Fitting a nanobody to the HopJ type III effector protein

The surface this nanobody covers on HopJ, a bacterial type III effector protein, spans helices, strands and loops, mixing hydrophobic side chains with polar and charged ones. Every structure and binding outcome here is a computed prediction, with no experiment behind it.

Target sequence: MTQELLKQLQSGTAKFADVIAFIDARYHHTPTAFSNGQQHNAATENQGSAKVFSFAQLNNLDRSQTLSLFAEHYAAVLATPEATDHQNIRQFMQHGWDGIRIKFEGSALTAK

Starting nanobody: QWQLVESGGGLVQAGGSLRLSCTASGFTFSTYNMGWYRQTAGNEREWVALIFPGGSIAYADSVKGRFTISRDNAKNTVYLQMNSLKPEDTAVYYCTADDELEVDNPKDKYWGQGTPVTVSS

The predicted pose of the binder on its target:
């Protein structure tokens, strides 16, 4: 299941909407604050990124696999190296898992 | 092109209840995070509640147990049921929408015009 999603992302046939749908079908989401390099996210912010990072941790994905989960947004970041949008992607590109500090009370995701 | 139209505000006595509604158009409601903020005179807007497309919900501590957010995707409508109202709940309440599928993109949060709520002691 996860490996099929990663193959679809690699081939460019999956979009970020497909990633979120895949996660939402399998997990209950709890809005959760997290830090990612210099990006600090309240539980009211950037929860699509919280879902991606929590999913990637639960499935032991490396930096490259985790970035691919952002789909077209990762491609947009690569195309615009001087921009400041998508800070959760840009910070993770720079710092990887070492820059993630998650204060998950019971994690952002719980398996269904 | 998009719209957020709030209703349900008014004057209510402390301990009373109100139900706010916000009807949306001009975007794909089912994929948007919907929420409520409030603002008192001279202060910044304060977050109250959020509901995500997948059904997860968050509340500000000041309203937990008293307020309930819900959504009806078939009617493009988000609700805020406010019970056990206190004078400090007096504010203008704003409906908000932002696209869950936009990753860290600050441009697309939508705000309604606001509906005033007054809670008398």
């Amino acid at each position: 299941m996860t490996q099929e999603l990663l193959k679809q992302l690699q081939s460019g046939t999956a979009k970020f909407a497909d990633v979120i749908a895949f996660i939402d079908a399998r997990y209950h989401h709890t809005p959760t604050a997290f830090s990612n390099g210099q990006q600090h996210n309240a539980a009211t912010e950037n929860q699509g990124s919280a879902k991606v990072f929590s999913f990637a941790q639960l499935n032991n994905l490396d930096r490259s696999q985790t970035l691919s989960l952002f789909a077209e947004h990762y491609a947009a970041v690569l195309a615009t190296p001087e921009a400041t949008d998508h800070q959760n992607i840009r910070q993770f590109m720079q710092h990887g898992w070492d820059g993630i500090r998650i204060k998950f009370e019971g994690s952002a995701l719980t398996a269904k | 092109q998009w719209q957020l139209v709030e209703s349900g505000g008014g004057l209510v006595q402390a301990g009373g209840s109100l139900r706010l509604s916000c009807t949306a158009s001009g975007f794909t409601f089912s994929t948007y995070n919907m929420g409520w903020y409030r603002q008192t005179a001279g202060n910044e807007r304060e977050w109250v509640a959020l509901i995500f497309p997948g059904g997860s919900i968050a509340y500000a501590d000041s309203v937990k147990g008293r307020f309930t957010i819900s959504r009806d995707n078939a009617k493009n409508t988000v609700y805020l049921q406010m019970n056990s109202l206190k004078p400090e709940d007096t504010a203008v309440y704003y409906c908000t929408a932002d696209d869950e599928l936009e990753v860290d993109n600050p441009k697309d949060k939508y705000w309604g015009q606001g509906t005033p709520v007054t809670v008398s002691s």

Numbering runs sequentially along each chain, without an antibody scheme. Each step makes one or more swaps in the template, meaning the best nanobody so far.

Where does D104→G stand against the starting template? Behind it in predicted binding. In the binder's CDR3 loop, D104 hydrogen-bonds to target N46 and N88 and pairs backbones with target H86. With glycine, no reliable binding position emerges, suggesting that the aspartate side chain helps anchor the loop.

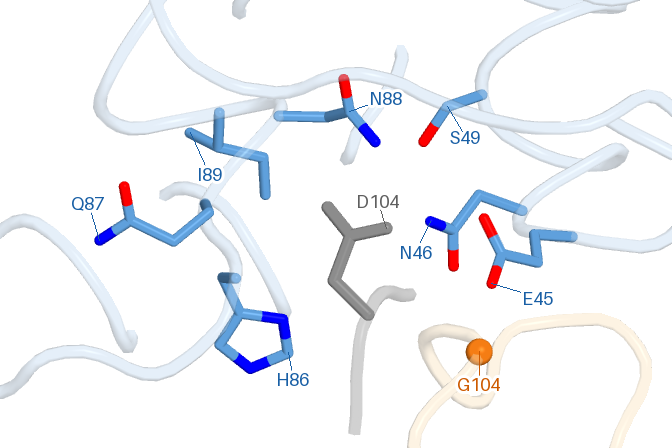
D104→G overlaid on the template's pose, with the old side chain gray, the new residue orange and target residues, including N46, H86 and N88, blue. Here and below, any dashes link polar atoms that lie close in one sampled model; the description keeps to bonds found in a majority of the models.

Are F52→L and D104→T tolerated together? No, predicted affinity falls sharply. In the binder's CDR2 loop, F52 lies against target H29, P31 and Q47. Leucine lacks its flat ring, while threonine lacks the charge and reach of D104. The variant cannot be placed confidently, and either swap could be responsible.

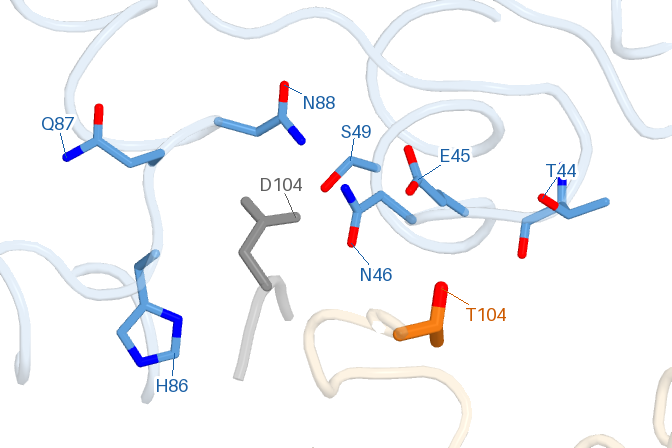
D104→T overlaid on the template's pose, near target N46, H86 and N88.

Is G54→D better, worse or the same as the template? Worse, by prediction. Binder G54 only grazes target D24. Aspartate gains a salt bridge to target K51 but also presses against the negatively charged D24. That repulsion, or the loss of glycine's compactness and flexibility, may outweigh the bridge.

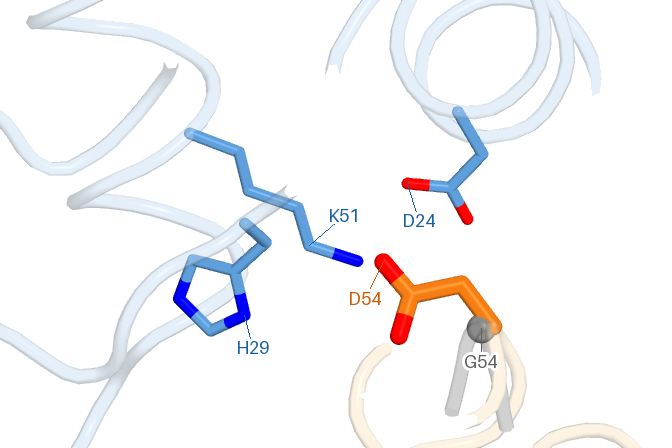
G54→D with target D24, H29 and K51.

Where does D98→R with V103→N land? Above the template in predicted binding, so both swaps carry forward. Neither residue at binder position 98 makes a steady contact. V103 nestles against target F16, F70, H73 and I89, whereas asparagine only brushes target N46, D85 and H86.

The binder also shifts. Its E100 gains a backbone hydrogen bond with target G48, and its L101 leaves target A17 and I20 to rest on F70 and H73, giving up a hydrogen bond to the latter. Leucine may be taking over valine's hydrophobic role, but neither swap can be credited alone.

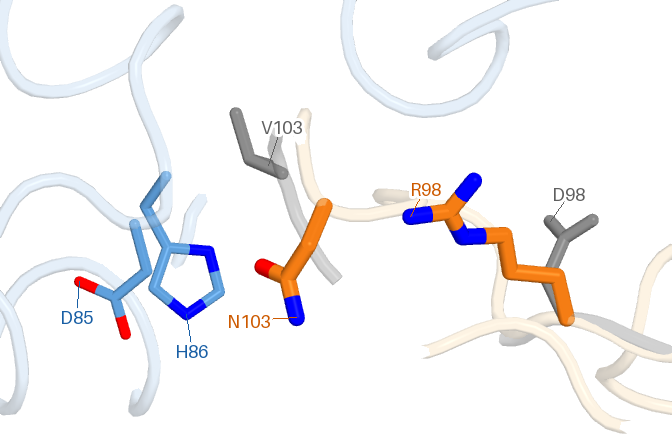
V103→N and D98→R, with the old binder overlaid on the new pose beside target D85 and H86.

Where does S56→Y with A58→V stand against this new template? Far behind in the prediction, with no dependable pose. Binder S56 hydrogen-bonds to target H29, and both S56 and A58 sit against target P31. Larger side chains may not fit this close approach.

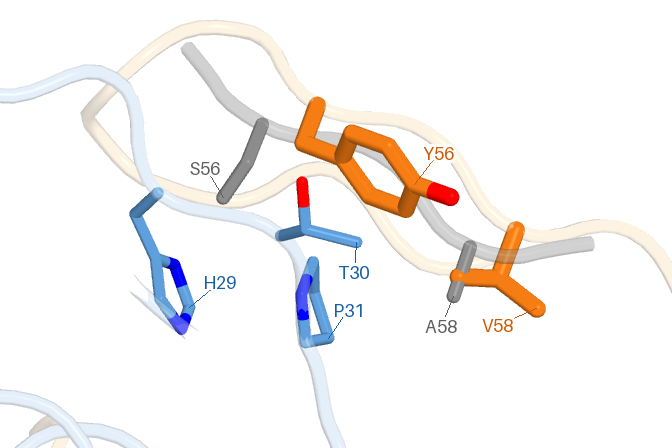
S56→Y and A58→V with target H29, T30 and P31.

Is G54→K tolerated without loss of affinity? No, the computed loss is large. Glycine lightly touches target D24 and K51, while lysine merely skims D24 and forms no salt bridge. The binder moves, losing the bond from its E100 to target G48 and the contact of its L101 with target F70. Since both charges do poorly here, space or backbone shape may matter more.

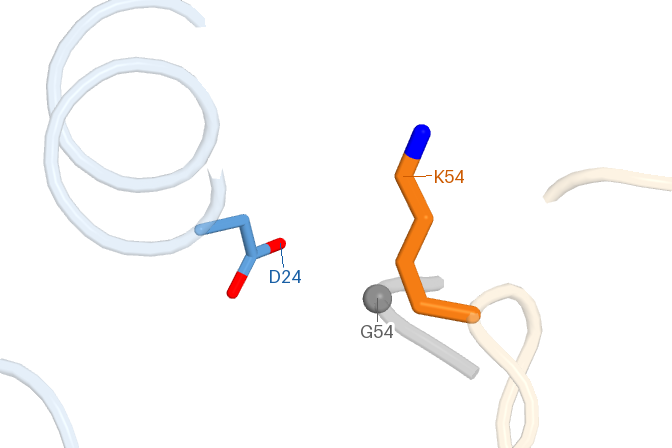
G54→K beside target D24.

Is S56→N with L101→K better, worse or the same? Predicted binding is much worse, and no trustworthy pose is found. The swaps alter the serine bonded to target H29 and the leucine lodged among target F16, S49, F70 and H73. Burying a charge in that largely aromatic patch is probably costly, though the asparagine may contribute too.

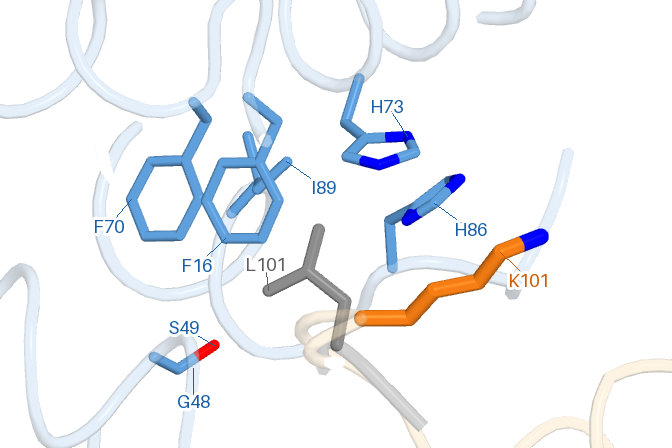
L101→K among target F16, S49, F70 and H73.

Where does G54→Q with L101→D land? Far below the template in modelled binding. Glutamine gains a hydrogen bond to target H29, but aspartate gives up leucine's aromatic neighbours and only grazes target G48. The shifted binder adds hydrogen bonds to target S49 and N46 while losing one to G48. The new polar contacts apparently cannot make up for losing both leucine and glycine.

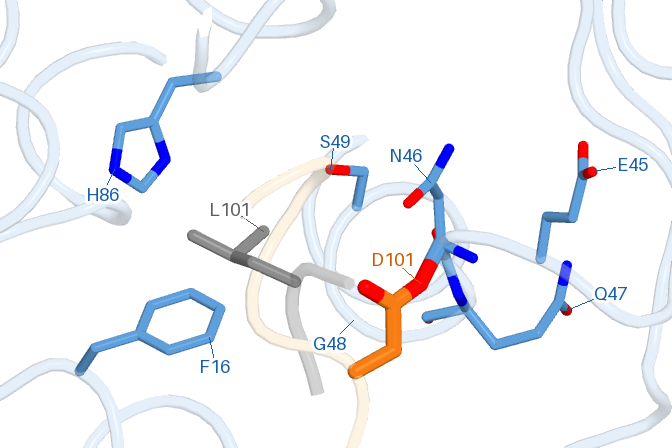
L101→D with target F16, G48, S49 and H86.

Where does P53→V stand against the template? Ahead in predicted binding, and the swap is kept. Proline makes only faint contact with target D24, whereas valine's backbone hydrogen-bonds to target K51. Removing proline's ring may let CDR2 settle into a shape that allows this bond.

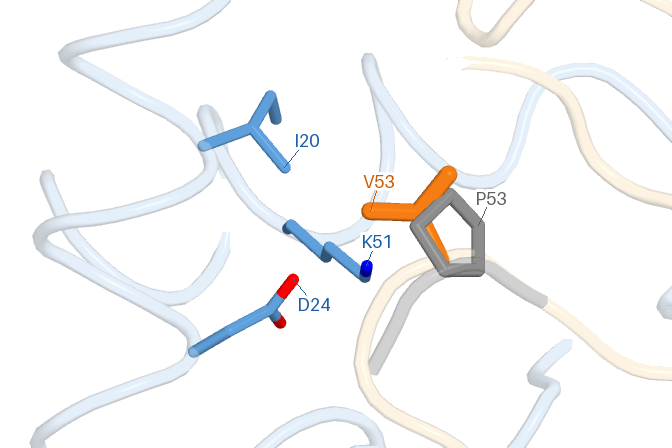
P53→V with target I20, D24 and K51.

Are E100→L and K109→R tolerated together? Yes, and predicted affinity even improves, so both join the template. Glutamate lies on target F16 and I20, with a salt bridge to K51 and hydrogen bonds to G48. Leucine surrenders those bonds and covers target F16, A17 and I20, a hydrophobic helix face that plausibly suits it better.

Binder R109 just reaches target E45, where lysine has no steady contact. Elsewhere, binder R98 gains a hydrogen bond to the backbone of target T44, and binder D104 gains bonds to target N46 and the N88 backbone. The contacts point toward leucine, but the swaps are not tested apart.

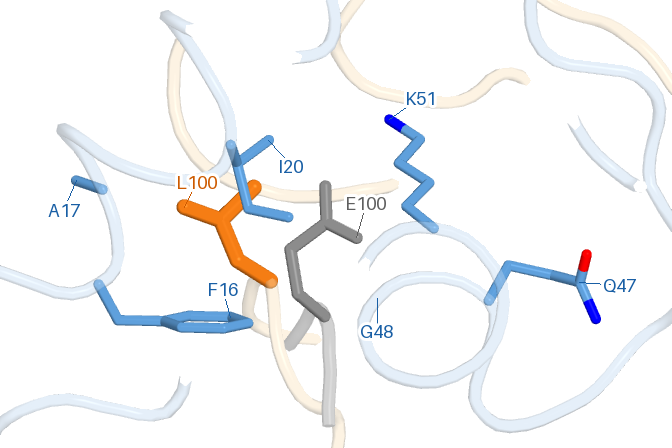
E100→L with target F16, A17, I20 and K51.

Is V53→P with N103→V better, worse or the same? Far worse, as computed. Restoring proline removes the backbone bond to target K51. By now binder N103 hydrogen-bonds to target H86 through both side chain and backbone, and valine keeps only a backbone bond while returning to target F16, F70 and H73. Bonds from binder R98 and E102 to target T44 and N46 also vanish. The regained hydrophobic contact seems too little to offset these combined losses.

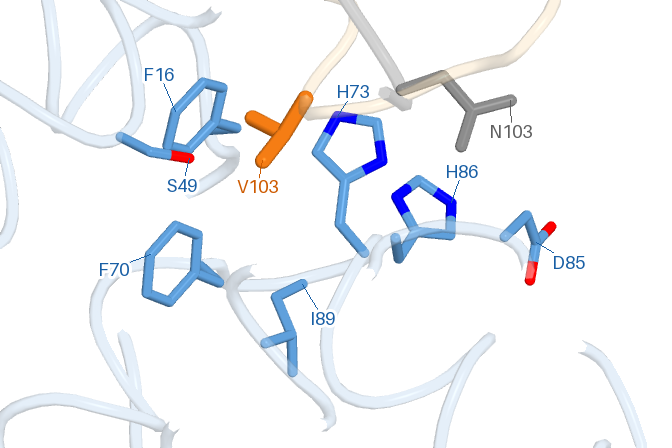
N103→V with target F16, F70, H73 and H86.

Where does V53→R land? Far below the template in predicted binding. The backbone bond to target K51 disappears, and arginine only brushes target I20 and D24. Binder D104 also loses its bonds to the backbones of target Q87 and N88, suggesting that the long side chain unsettles the wider fit.

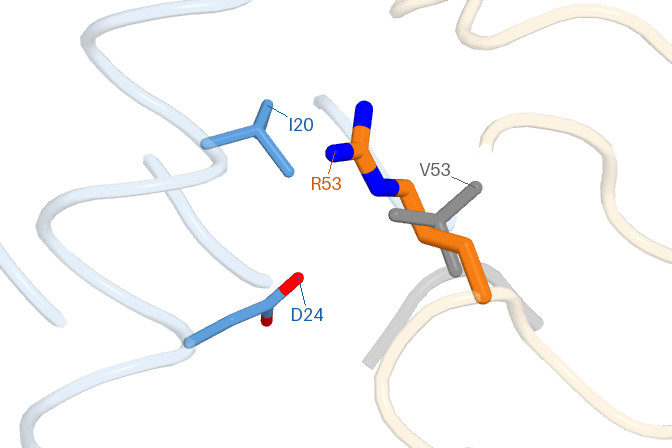
V53→R beside target I20 and D24.

Where does E102→K with D104→V stand? Far behind the template by prediction, without a credible pose. Binder E102 hydrogen-bonds to the backbone of target N46, and D104 bonds to target N46, Q87 and N88. Lysine reverses one charge and valine's side chain cannot hydrogen-bond, so the pair probably dismantles this polar network.

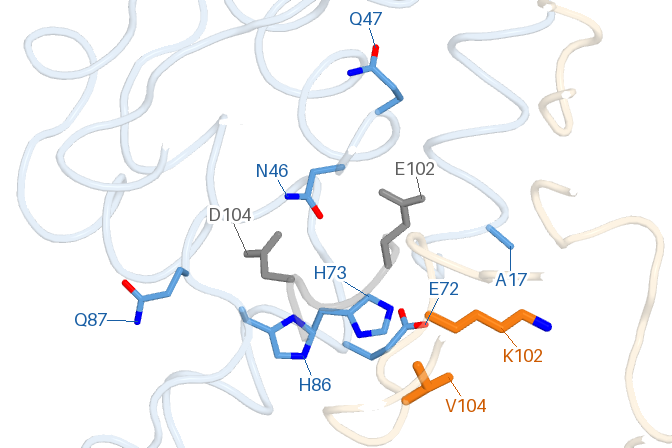
D104→V and E102→K overlaid on the template's pose, near target N46, H86 and Q87.

Is G54→R tolerated without loss of affinity? No, expected affinity drops steeply. Glycine sits lightly against target D24, yet the oppositely charged arginine yields no reliable placement. This again suggests a position with little room for a side chain.

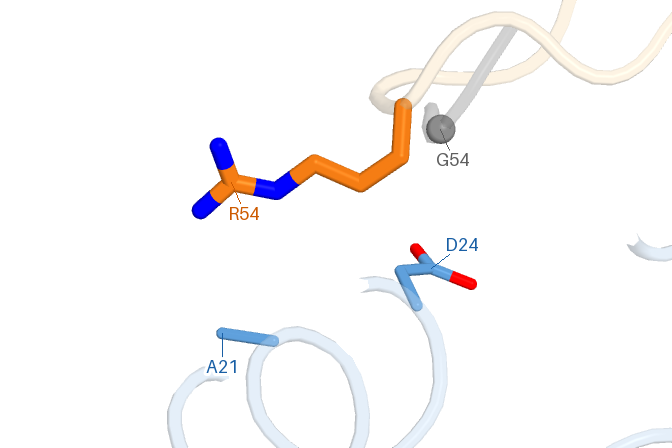
G54→R with target A21 and D24.

Is S56→N alone better, worse or the same? Much worse in the prediction, with the pose left uncertain. Serine both touches and hydrogen-bonds to target H29. Asparagine can form hydrogen bonds too, so serine's small size and short reach are probably what count.

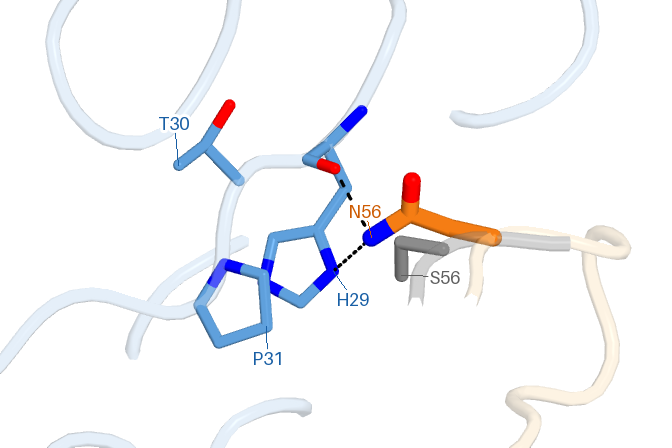
S56→N with target H29, T30 and P31.

Where does I57→F land? About on par in predicted binding, so the template keeps isoleucine. Either residue only skims target P31, and a new contact between binder E102 and target N46 brings no clear benefit. The side chain at 57 seems to contribute little.

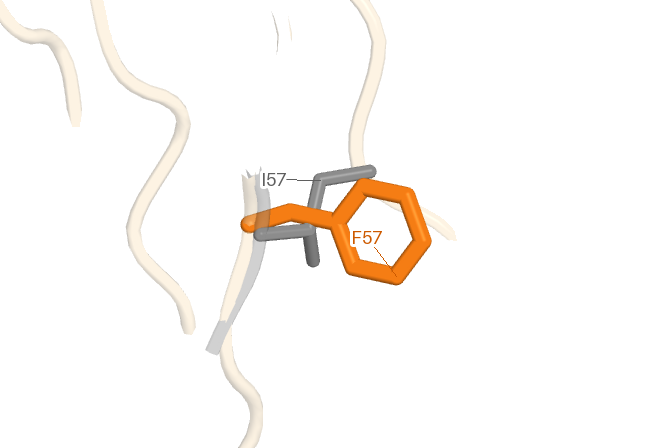
I57→F, with no target residue close enough to be drawn.

Which design comes out best overall? The one carrying P53→V, D98→R, E100→L, V103→N and K109→R. It is predicted to bind far better than the start, with a confidently modelled interface.

Final nanobody: QWQLVESGGGLVQAGGSLRLSCTASGFTFSTYNMGWYRQTAGNEREWVALIFVGGSIAYADSVKGRFTISRDNAKNTVYLQMNSLKPEDTAVYYCTARDLLENDNPKDRYWGQGTPVTVSS

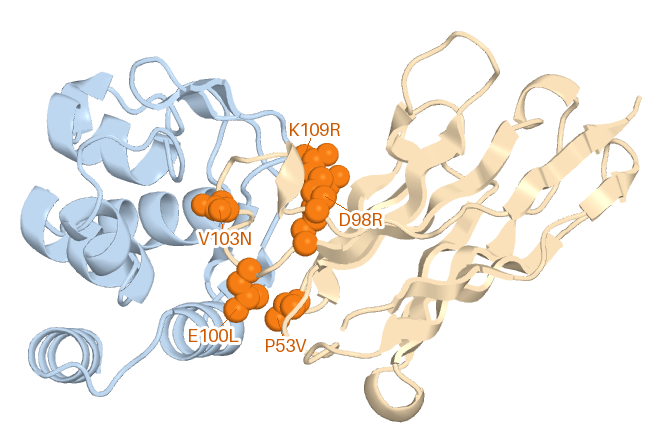
The whole final complex, with the target pale blue, the binder pale orange and side chains that differ from the start as orange spheres.

What does this target want from a binder? In CDR3, the predictions favor a hydrophobic pair followed by polar residues. Binder L100 covers target F16, A17 and I20, while L101 meets target F16, F70, H73 and H86. Binder E102, N103 and D104 then hydrogen-bond to target N46 and the stretch from H86 to N88, and R98 reaches the backbone of target T44. Of these binder positions, only 104 is tested alone.

In CDR2, they favor a close fit: valine at 53 with its backbone bonded to target K51, glycine at 54, and serine at 56 against target H29. The binder's aromatic F52 and small A58 rest on target P31, though the evidence for them comes from paired swaps. Its W47 and L50 touch target T44 and are untested.

The predictions argue against adding a side chain at binder position 54, enlarging 56, placing proline or arginine at 53, or removing the aspartate at 104, and probably against a charge at 101. On this surface, a nearby opposite charge is not reason enough for a swap, because the new side chain also has to fit.